Biochemist: The target is an HGG motif-containing thioesterase from Halobacteria.

Target sequence: MTEFTDDVRDLIQYHIEEEHGYLSWLGVSVEEFTRDTVTMSVPYDEKLTNTTSPPTMHGGIAATLADTAGGVALRPSLSDPVGGGVATINLNVNYLQRASGDLTARAEVVRAGNSVGVSEVYVESETPDGAVEPVAVVTGAYRLFQD

Starting minibinder: SKEEREIGKAQALSYLRPAKAILAHAKKNPDDADVLKTAKEQIVGNWQLVKDIAKAYGKEMTDDEKKTFDDYFKQFEELDKQIDKLLAENAAKN

A model of the two together, with the target as the first chain:
């Protein structure tokens, strides 16, 4: 079992922010990453918005961020946090309101079993004037590949 | 199995706690009928997911598991009561 050290955390963060084709393209940043929690963000960008007036971040971006954060939060529990696999089984997304600005997802581990993990994720948006908008509350279940 | 029941309990808790956040959002928007209606549907939906988990346990549920799910159901009943109150108060204003 590989211990969840600062170096391991930094490697996982580097992969997400710099090497992952999809997540790095979205502009995902890892803001905080502890053994049981992770906070991730995606900046507001017109490429990621709906056709609404005014434009808002697409709900699918919030779901993507929540899915990713929920899964990454489980990595410290794996025997190999860097090399182990995490794959989504299901995601329950409850949208609260539209997102006017940057998205931030805060994920907490509910249970990290041997083969299945469960996370909760809370997604918020910060408007340019500093107001916080709750965007979604999310539950995810993930298959864990350990060996 | 024991692991499957532990996962089911964790999933049930993970539907209940977000439902509390849903109600909290509704309480901050008591005059927005669309927010209140959506919150009601979301609370009922999350509650149904917990009912489905309990049903899957069936006759294999231990006494402790029964107590856990009974507690969760009581908490959902309270959330449902509170959102219904918000909906009724909003309807009375119109």
């Amino acid at each position: 079992m590989t211990e969840f050290t600062d170096d391991v955390r930094d490697l996982i963060q580097y992969h997400i922010e710099e090497e992952h084709g999809y997540l790095s393209w979205l502009g995902v940043s890892v803001e905080e990453f502890t053994r049981d929690t992770v906070t991730m963000s995606v900046p507001y960008d017109e490429k990621l918005t709906n056709t609404t007036s005014p434009p808002t971040m697409h709900g699918g971006i919030a779901a993507t961020l929540a899915d990713t954060a929920g899964g990454v939060a489980l990595r410290p529990s794996l025997s190999d946090p860097v090399g182990g696999g995490v794959a989504t089984i299901n995601l329950n997304v409850n949208y609260l309101q539209r997102a006017s600005g940057d998205l931030t997802a805060r994920a907490e581990v509910v249970r990290a079993g041997n083969s299945v993990g469960v996370s909760e994720v809370y997604v918020e948006s910060e408007t340019p004037d500093g107001a916080v908008e709750p965007v979604a509350v999310v539950t995810g279940a993930y298959r864990l590949f350990q060996d | 199995s024991k692991e499957e029941r532990e996962i089911g309990k964790a999933q049930a808790l993970s539907y209940l706690r977000p439902a509390k956040a849903i109600l909290a959002h509704a309480k901050k928007n008591p005059d927005d009928a669309d927010v209140l209606k959506t919150a009601k549907e979301q609370i009922v939906g999350n509650w149904q997911l917990v009912k489905d988990i309990a049903k899957a346990y069936g006759k294999e549920m231990t006494d402790d598991e029964k107590k856990t799910f009974d507690d969760y159901f009581k908490q959902f009943e309270e959330l449902d009561k509170q959102i219904d109150k918000l909906l009724a108060e909003n309807a009375a204003k119109n």

Structural biologist: All structures and binding effects here are computed predictions, presumably reasonable but not measured.

Biochemist: The first candidate is L13R+N46E. Binder L13, in helix 1, grazes target E120, and N46, in helix 2, hydrogen-bonds to target N92. How would you characterise the outcome?

Structural biologist: Predicted binding is about unchanged, so the starting design remains the current lead. R13 brushes target V110, and E46 hydrogen-bonds to target N92 and N94. Binder R17 gains a salt bridge to target E108, but the added polar contacts bring no evident net benefit.

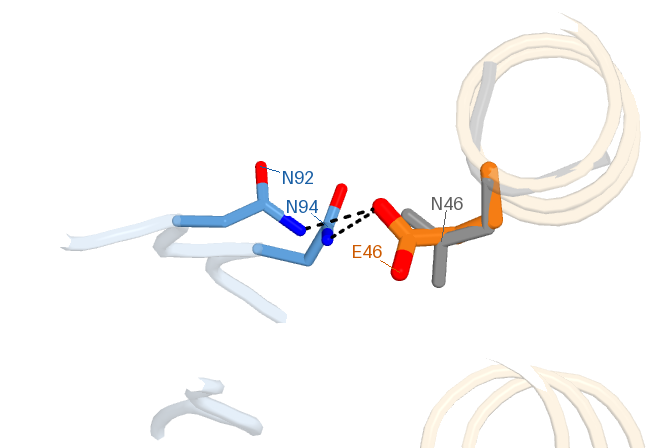
N46E beside target N92 and N94, with the old side chain gray, the new one orange and target residues blue. Dashes in these pictures mark polar contacts in a single prediction; the discussion ignores those that don't recur across predictions.

Biochemist: In helix 1, S14 lies against target E120 and T139, with a backbone hydrogen bond to the latter, while P18 rests on target E120 and V137. Does S14P+P18Q reduce binding?

Structural biologist: No, predicted binding increases greatly, and this becomes the current lead. P14 sits against target V110 and T139. Q18 keeps the V137 contact and hydrogen-bonds to target N94 and T139, which proline's side chain cannot do. Binder Q11 gains a bond to target N90, while N46 loses its bond to target N92. Glutamine's reach may help, but neither substitution is isolated.

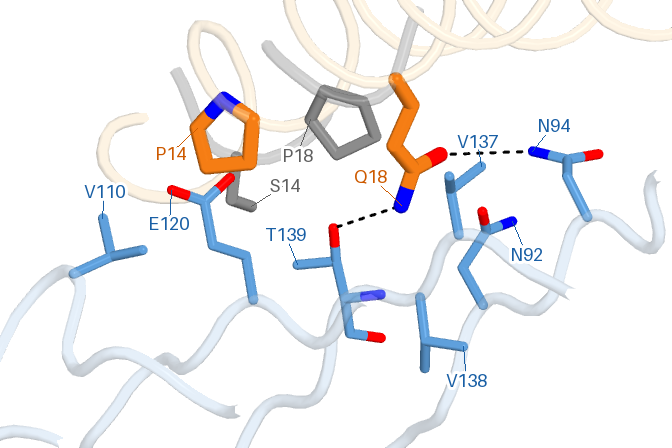
S14P+P18Q with target N94, V110, E120, V137 and T139.

Biochemist: Binder I22 contacts target N94 and V137, and N46 now hydrogen-bonds to that same N94. I'm curious whether I22V+N46H holds the target more firmly than the current lead.

Structural biologist: No, far less firmly in the prediction, with no reliable bound arrangement. Shorter valine may lose packing, or histidine's ring may fit poorly, but there are no trustworthy contacts to check.

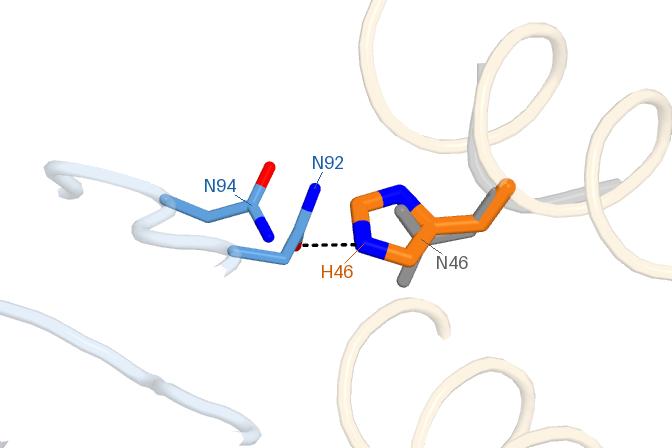
N46H with target N92 and N94.

Biochemist: Binder P14 touches target V110 and T139, and I22 meets target N94 and V137. True or false: P14I+I22F changes binding very little.

Structural biologist: False; modelled binding deteriorates sharply, and the binder's placement becomes uncertain. Both replacements are larger, so they might crowd the helix off the target's strands.

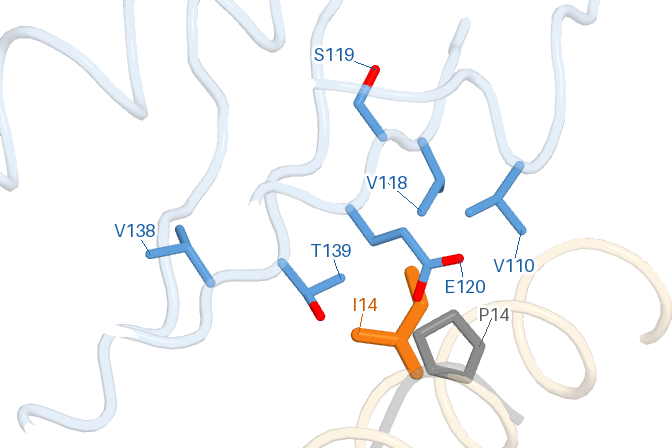
P14I laid onto the current lead's pose, near target V110, E120 and T139.

Biochemist: P14K+H25Q changes that same proline and binder H25, which touches target loop residues L96 and Q97 and hydrogen-bonds to the L96 backbone. What is the outcome?

Structural biologist: Severely impaired binding is predicted, without a credible docking position. Lysine may be too long for its site, or the loop may need histidine's ring against it.

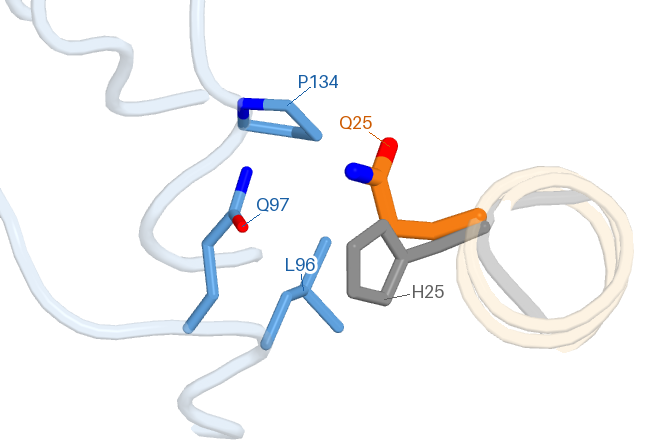
H25Q overlaid on the current lead's pose, with target L96, Q97 and P134.

Biochemist: Binder Y15 leans on target N92, beside P14 on target V110 and T139. Does P14N+Y15S weaken binding?

Structural biologist: Yes, it is expected to weaken greatly, and no dependable complex emerges. Losing tyrosine's broad ring is a plausible cause, though asparagine could contribute.

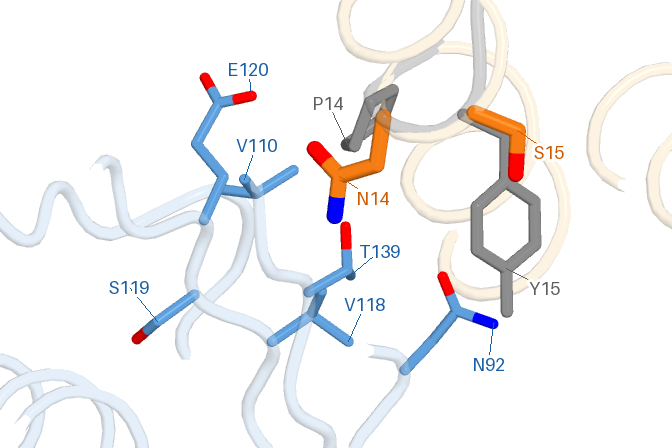
P14N+Y15S laid onto the current lead's pose, with target N92, V110, E120 and T139.

Biochemist: Binder Q18 hydrogen-bonds to target N94 and T139 and touches V137; Y57, in helix 2, has no lasting target contact. Would Q18M+Y57F give a firmer hold?

Structural biologist: Yes, a firmer one is predicted, and both substitutions carry forward. M18 spreads across target E120, Y122, V137, V138 and T139. Binder Y15 also reaches target T139, and A21 reaches target V137. A flexible, nonpolar chain seems to suit this patch better than an amide, although F57 could contribute indirectly.

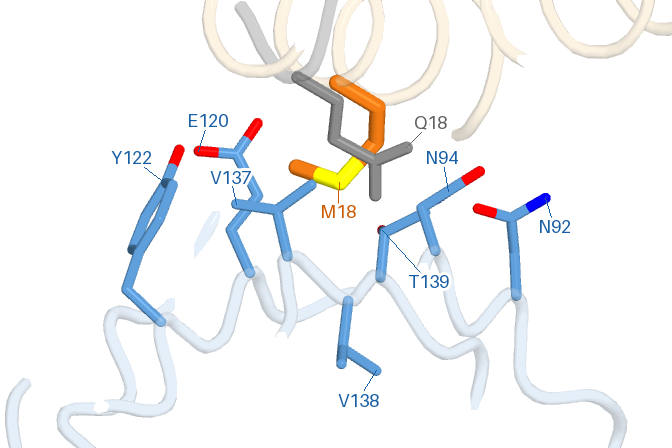
Q18M among target N94, E120, Y122, V137, V138 and T139.

Biochemist: Binder H25 rests on target L96, and Q42, in helix 2, hydrogen-bonds to the backbone of target Y95. True or false: H25M+Q42D makes little difference.

Structural biologist: False; computed binding falls steeply. M25 only skims target L96, D42 only skims target N94, and M18 leaves target Y122. Aspartate is shorter than glutamine and lacks its hydrogen-bond donor, which may explain the missing backbone bond. Either substitution could drive the decline.

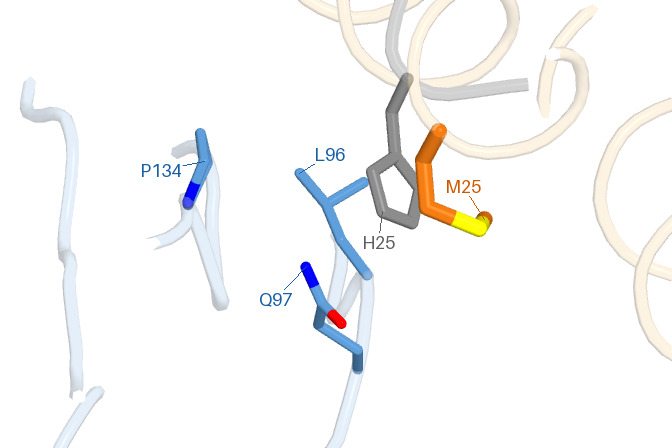
H25M with target L96, Q97 and P134.

Biochemist: Neither binder A12, in helix 1, nor K59, in a loop, contacts the target consistently. How does A12V+K59D fare?

Structural biologist: Predicted binding is essentially unchanged, and the current lead stays. Neither new residue engages the target, which probably explains why even a charge reversal is tolerated.

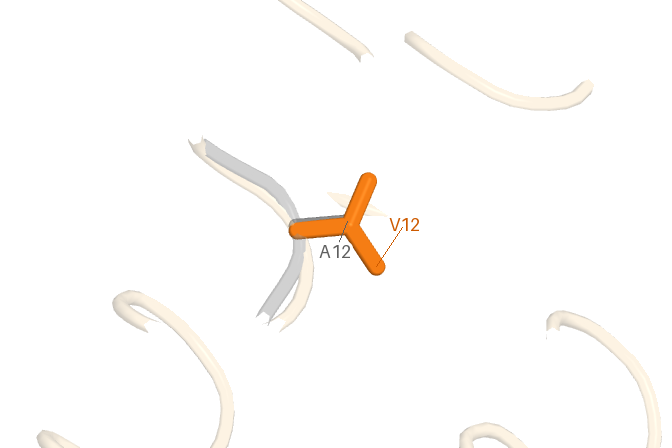
A12V, with no target residue near enough to draw.

Biochemist: Binder P14 now touches target V110, E120 and T139, while Q42 bonds to the target's Y95 backbone. Does P14K+Q42I reduce binding?

Structural biologist: Yes, drastically in the prediction, which cannot place the binder with confidence. Isoleucine's side chain cannot hydrogen-bond, and lysine may be too bulky despite the nearby acidic target E120.

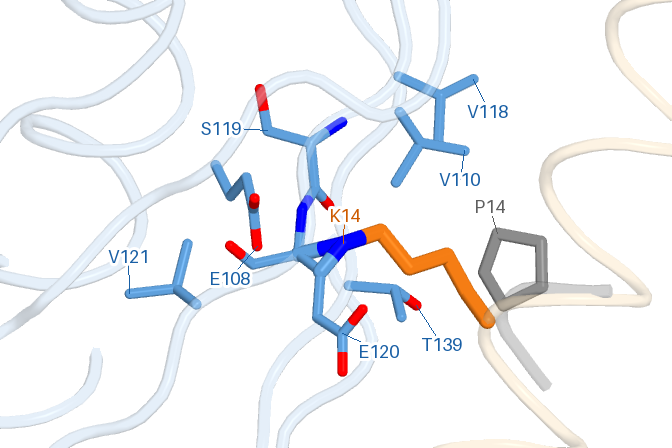
P14K with target E108, V110, E120 and T139.

Biochemist: Binder Y15 covers target N92 and T139, and H25 contacts target L96. I wonder whether Y15R+H25Y leaves the target bound more firmly.

Structural biologist: No, it is modelled as far less firmly bound, with no convincing orientation. Arginine may replace the aromatic packing poorly, or tyrosine may be too large beside the loop.

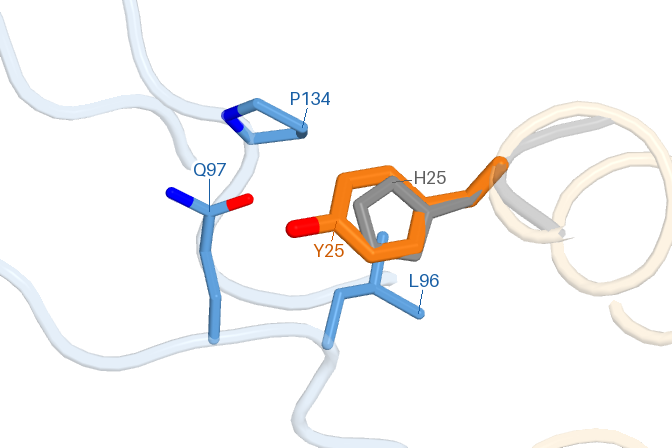
H25Y superimposed on the current lead's pose, near target L96, Q97 and P134.

Biochemist: Early in helix 1, E3 forms a salt bridge with target R143, while Y15 lies on target N92 and T139. True or false: E3W+Y15S hardly alters binding.

Structural biologist: False; predicted binding deteriorates greatly. W3 lies against target I89, S115, V116 and R143, but S15 makes no persistent contact, and binder E6 and A21 lose packing too. Tryptophan's new contacts apparently cannot offset losing the tyrosine ring, the salt bridge, or both.

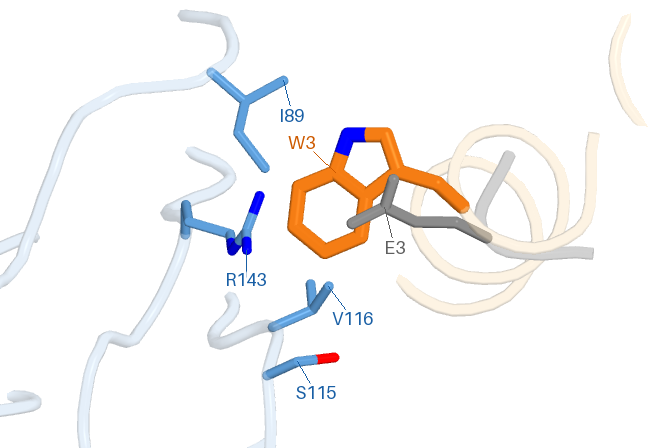
E3W with target I89, S115, V116 and R143.

Biochemist: A10E+Y15T replaces that tyrosine again, along with binder A10, which touches target R111. Characterise the result.

Structural biologist: Impaired binding is predicted. E10 adds a salt bridge to target R111, but binder E6 loses its packing there, and T15 scarcely reaches target N92 and T139. This again suggests that a small side chain cannot cover the surface tyrosine does.

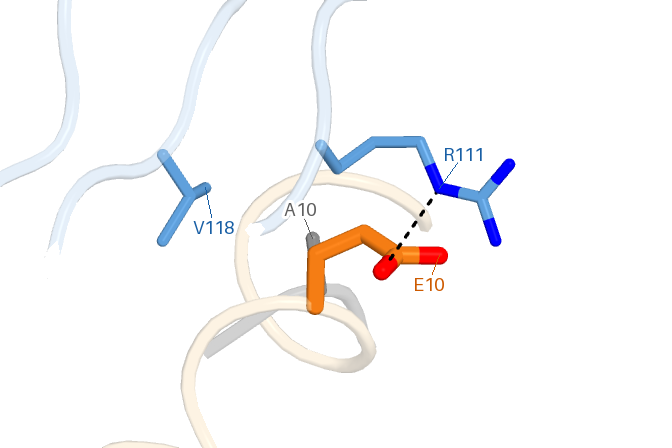
A10E with target R111 and V118.

Biochemist: Binder Q11 hydrogen-bonds to target N90 and contacts V118 and A141; binder N46 bonds to target N94. Does Q11L+N46L reduce binding?

Structural biologist: Yes, computed binding drops. L11 retains only target V118, and L46 merely brushes target N92 and N94. Leucine cannot replace either amide's hydrogen bond, so these target asparagines probably prefer polar partners.

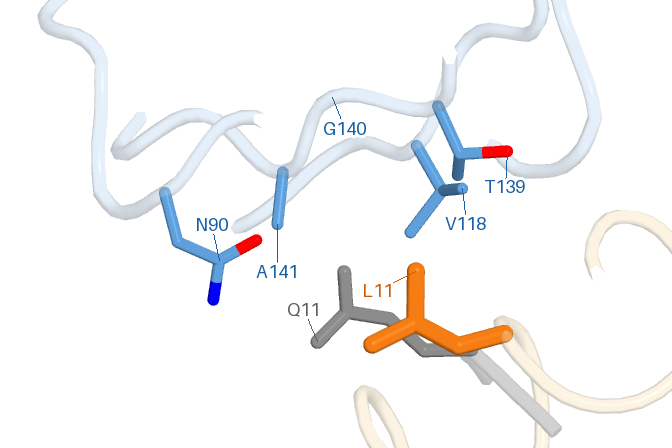
Q11L with target N90, V118, T139 and A141.

Biochemist: Binder P14 sits against target V110, E120 and T139, whereas V35, in helix 2, makes no stable contact. Does P14S+V35T hold the target more firmly?

Structural biologist: Yes, more firmly by prediction, making this the current lead. S14 hydrogen-bonds to target E120 and T139, and T35 stays off the interface. Binder N46 regains its bond to target N92, Q11 loses its bond to target N90, and E3 trades target R143 for the N114 backbone. Serine's small hydroxyl plausibly suits this site, though T35 may contribute. The earlier gain from S14P+P18Q may therefore owe little to proline.

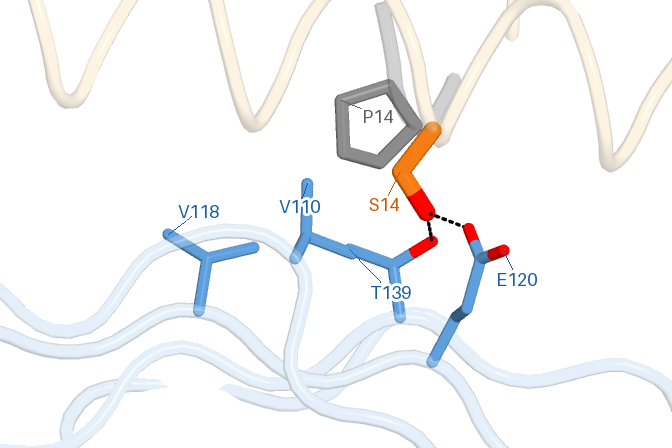
P14S with target V110, V118, E120 and T139.

Biochemist: In helix 1, R5 has no regular target contact, and Q11 now rests only on target V118. True or false: R5K+Q11F changes binding very little.

Structural biologist: False; modelled binding worsens. K5 remains unengaged, and F11 touches target V118, T139 and A141, while binder I7 loses target R111. The contacts do not clearly explain the decline.

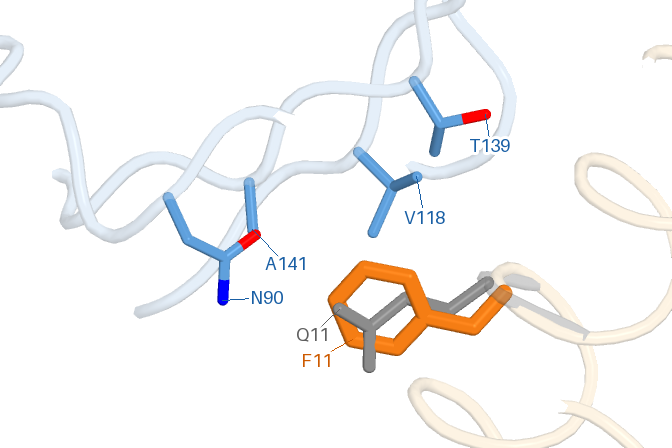
Q11F with target N90, V118, T139 and A141.

Biochemist: Binder R17, in helix 1, forms a salt bridge with target E120, and Q42 bonds to the target's Y95 backbone. What is the outcome of R17D+Q42V?

Structural biologist: Predicted binding is greatly impaired, and the binder shifts. D17 puts a negative charge beside target E120, while V42 touches target N94 without the backbone bond. Binder I22 loses its packing, and N46 its bond to target N94. Charge repulsion and the missing backbone bond could both contribute.

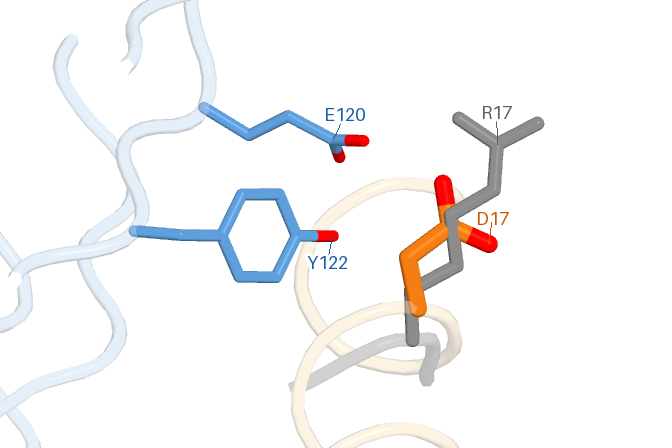
R17D with target E120 and Y122.

Biochemist: Which design comes out best overall?

Structural biologist: The lead produced by P14S+V35T. With serine restored, it differs from the start by P18M+V35T+Y57F. It is predicted to bind far better than the start, with a confidently modelled interface.

Final sequence: SKEEREIGKAQALSYLRMAKAILAHAKKNPDDADTLKTAKEQIVGNWQLVKDIAKAFGKEMTDDEKKTFDDYFKQFEELDKQIDKLLAENAAKN

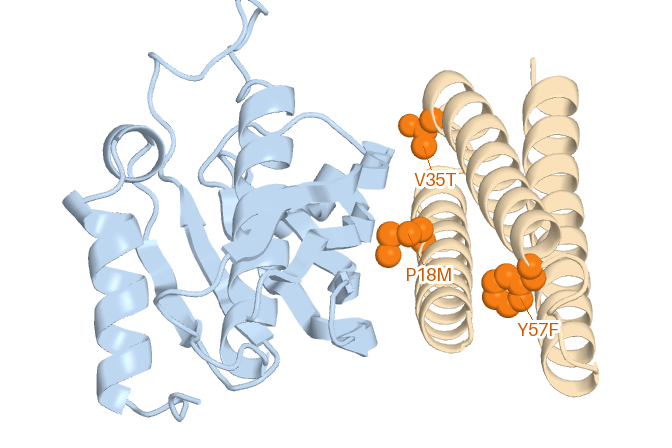
The final complex, with the target pale blue, the binder pale orange and side chains differing from the start as orange spheres.

Biochemist: What does this target want from a binder?

Structural biologist: The predictions favor a helix lying across the target's strands, combining nonpolar packing with well-placed polar groups. Central to it are methionine at binder position 18, against target Y122 and V137, and tyrosine at 15, over target N92 and T139. A small serine at 14 bonds to target E120 and T139, and a positive residue at 17 pairs with E120. On either side, binder I7 and A10 meet target R111 and V118, and I22 meets target N94 and V137.

They also favor binder H25 and Q42 for bonding to the target backbone at L96 and Y95, glutamine at 11, and a hydrogen-bonding residue at 46, where asparagine serves and glutamate appears tolerated.

They argue against larger residues at 14, small or charged ones at 15, leucine or phenylalanine at 11, an acid at 17, and the replacements tried at 22, 25 and 42. Because the substitutions come in pairs, each of these preferences remains an inference.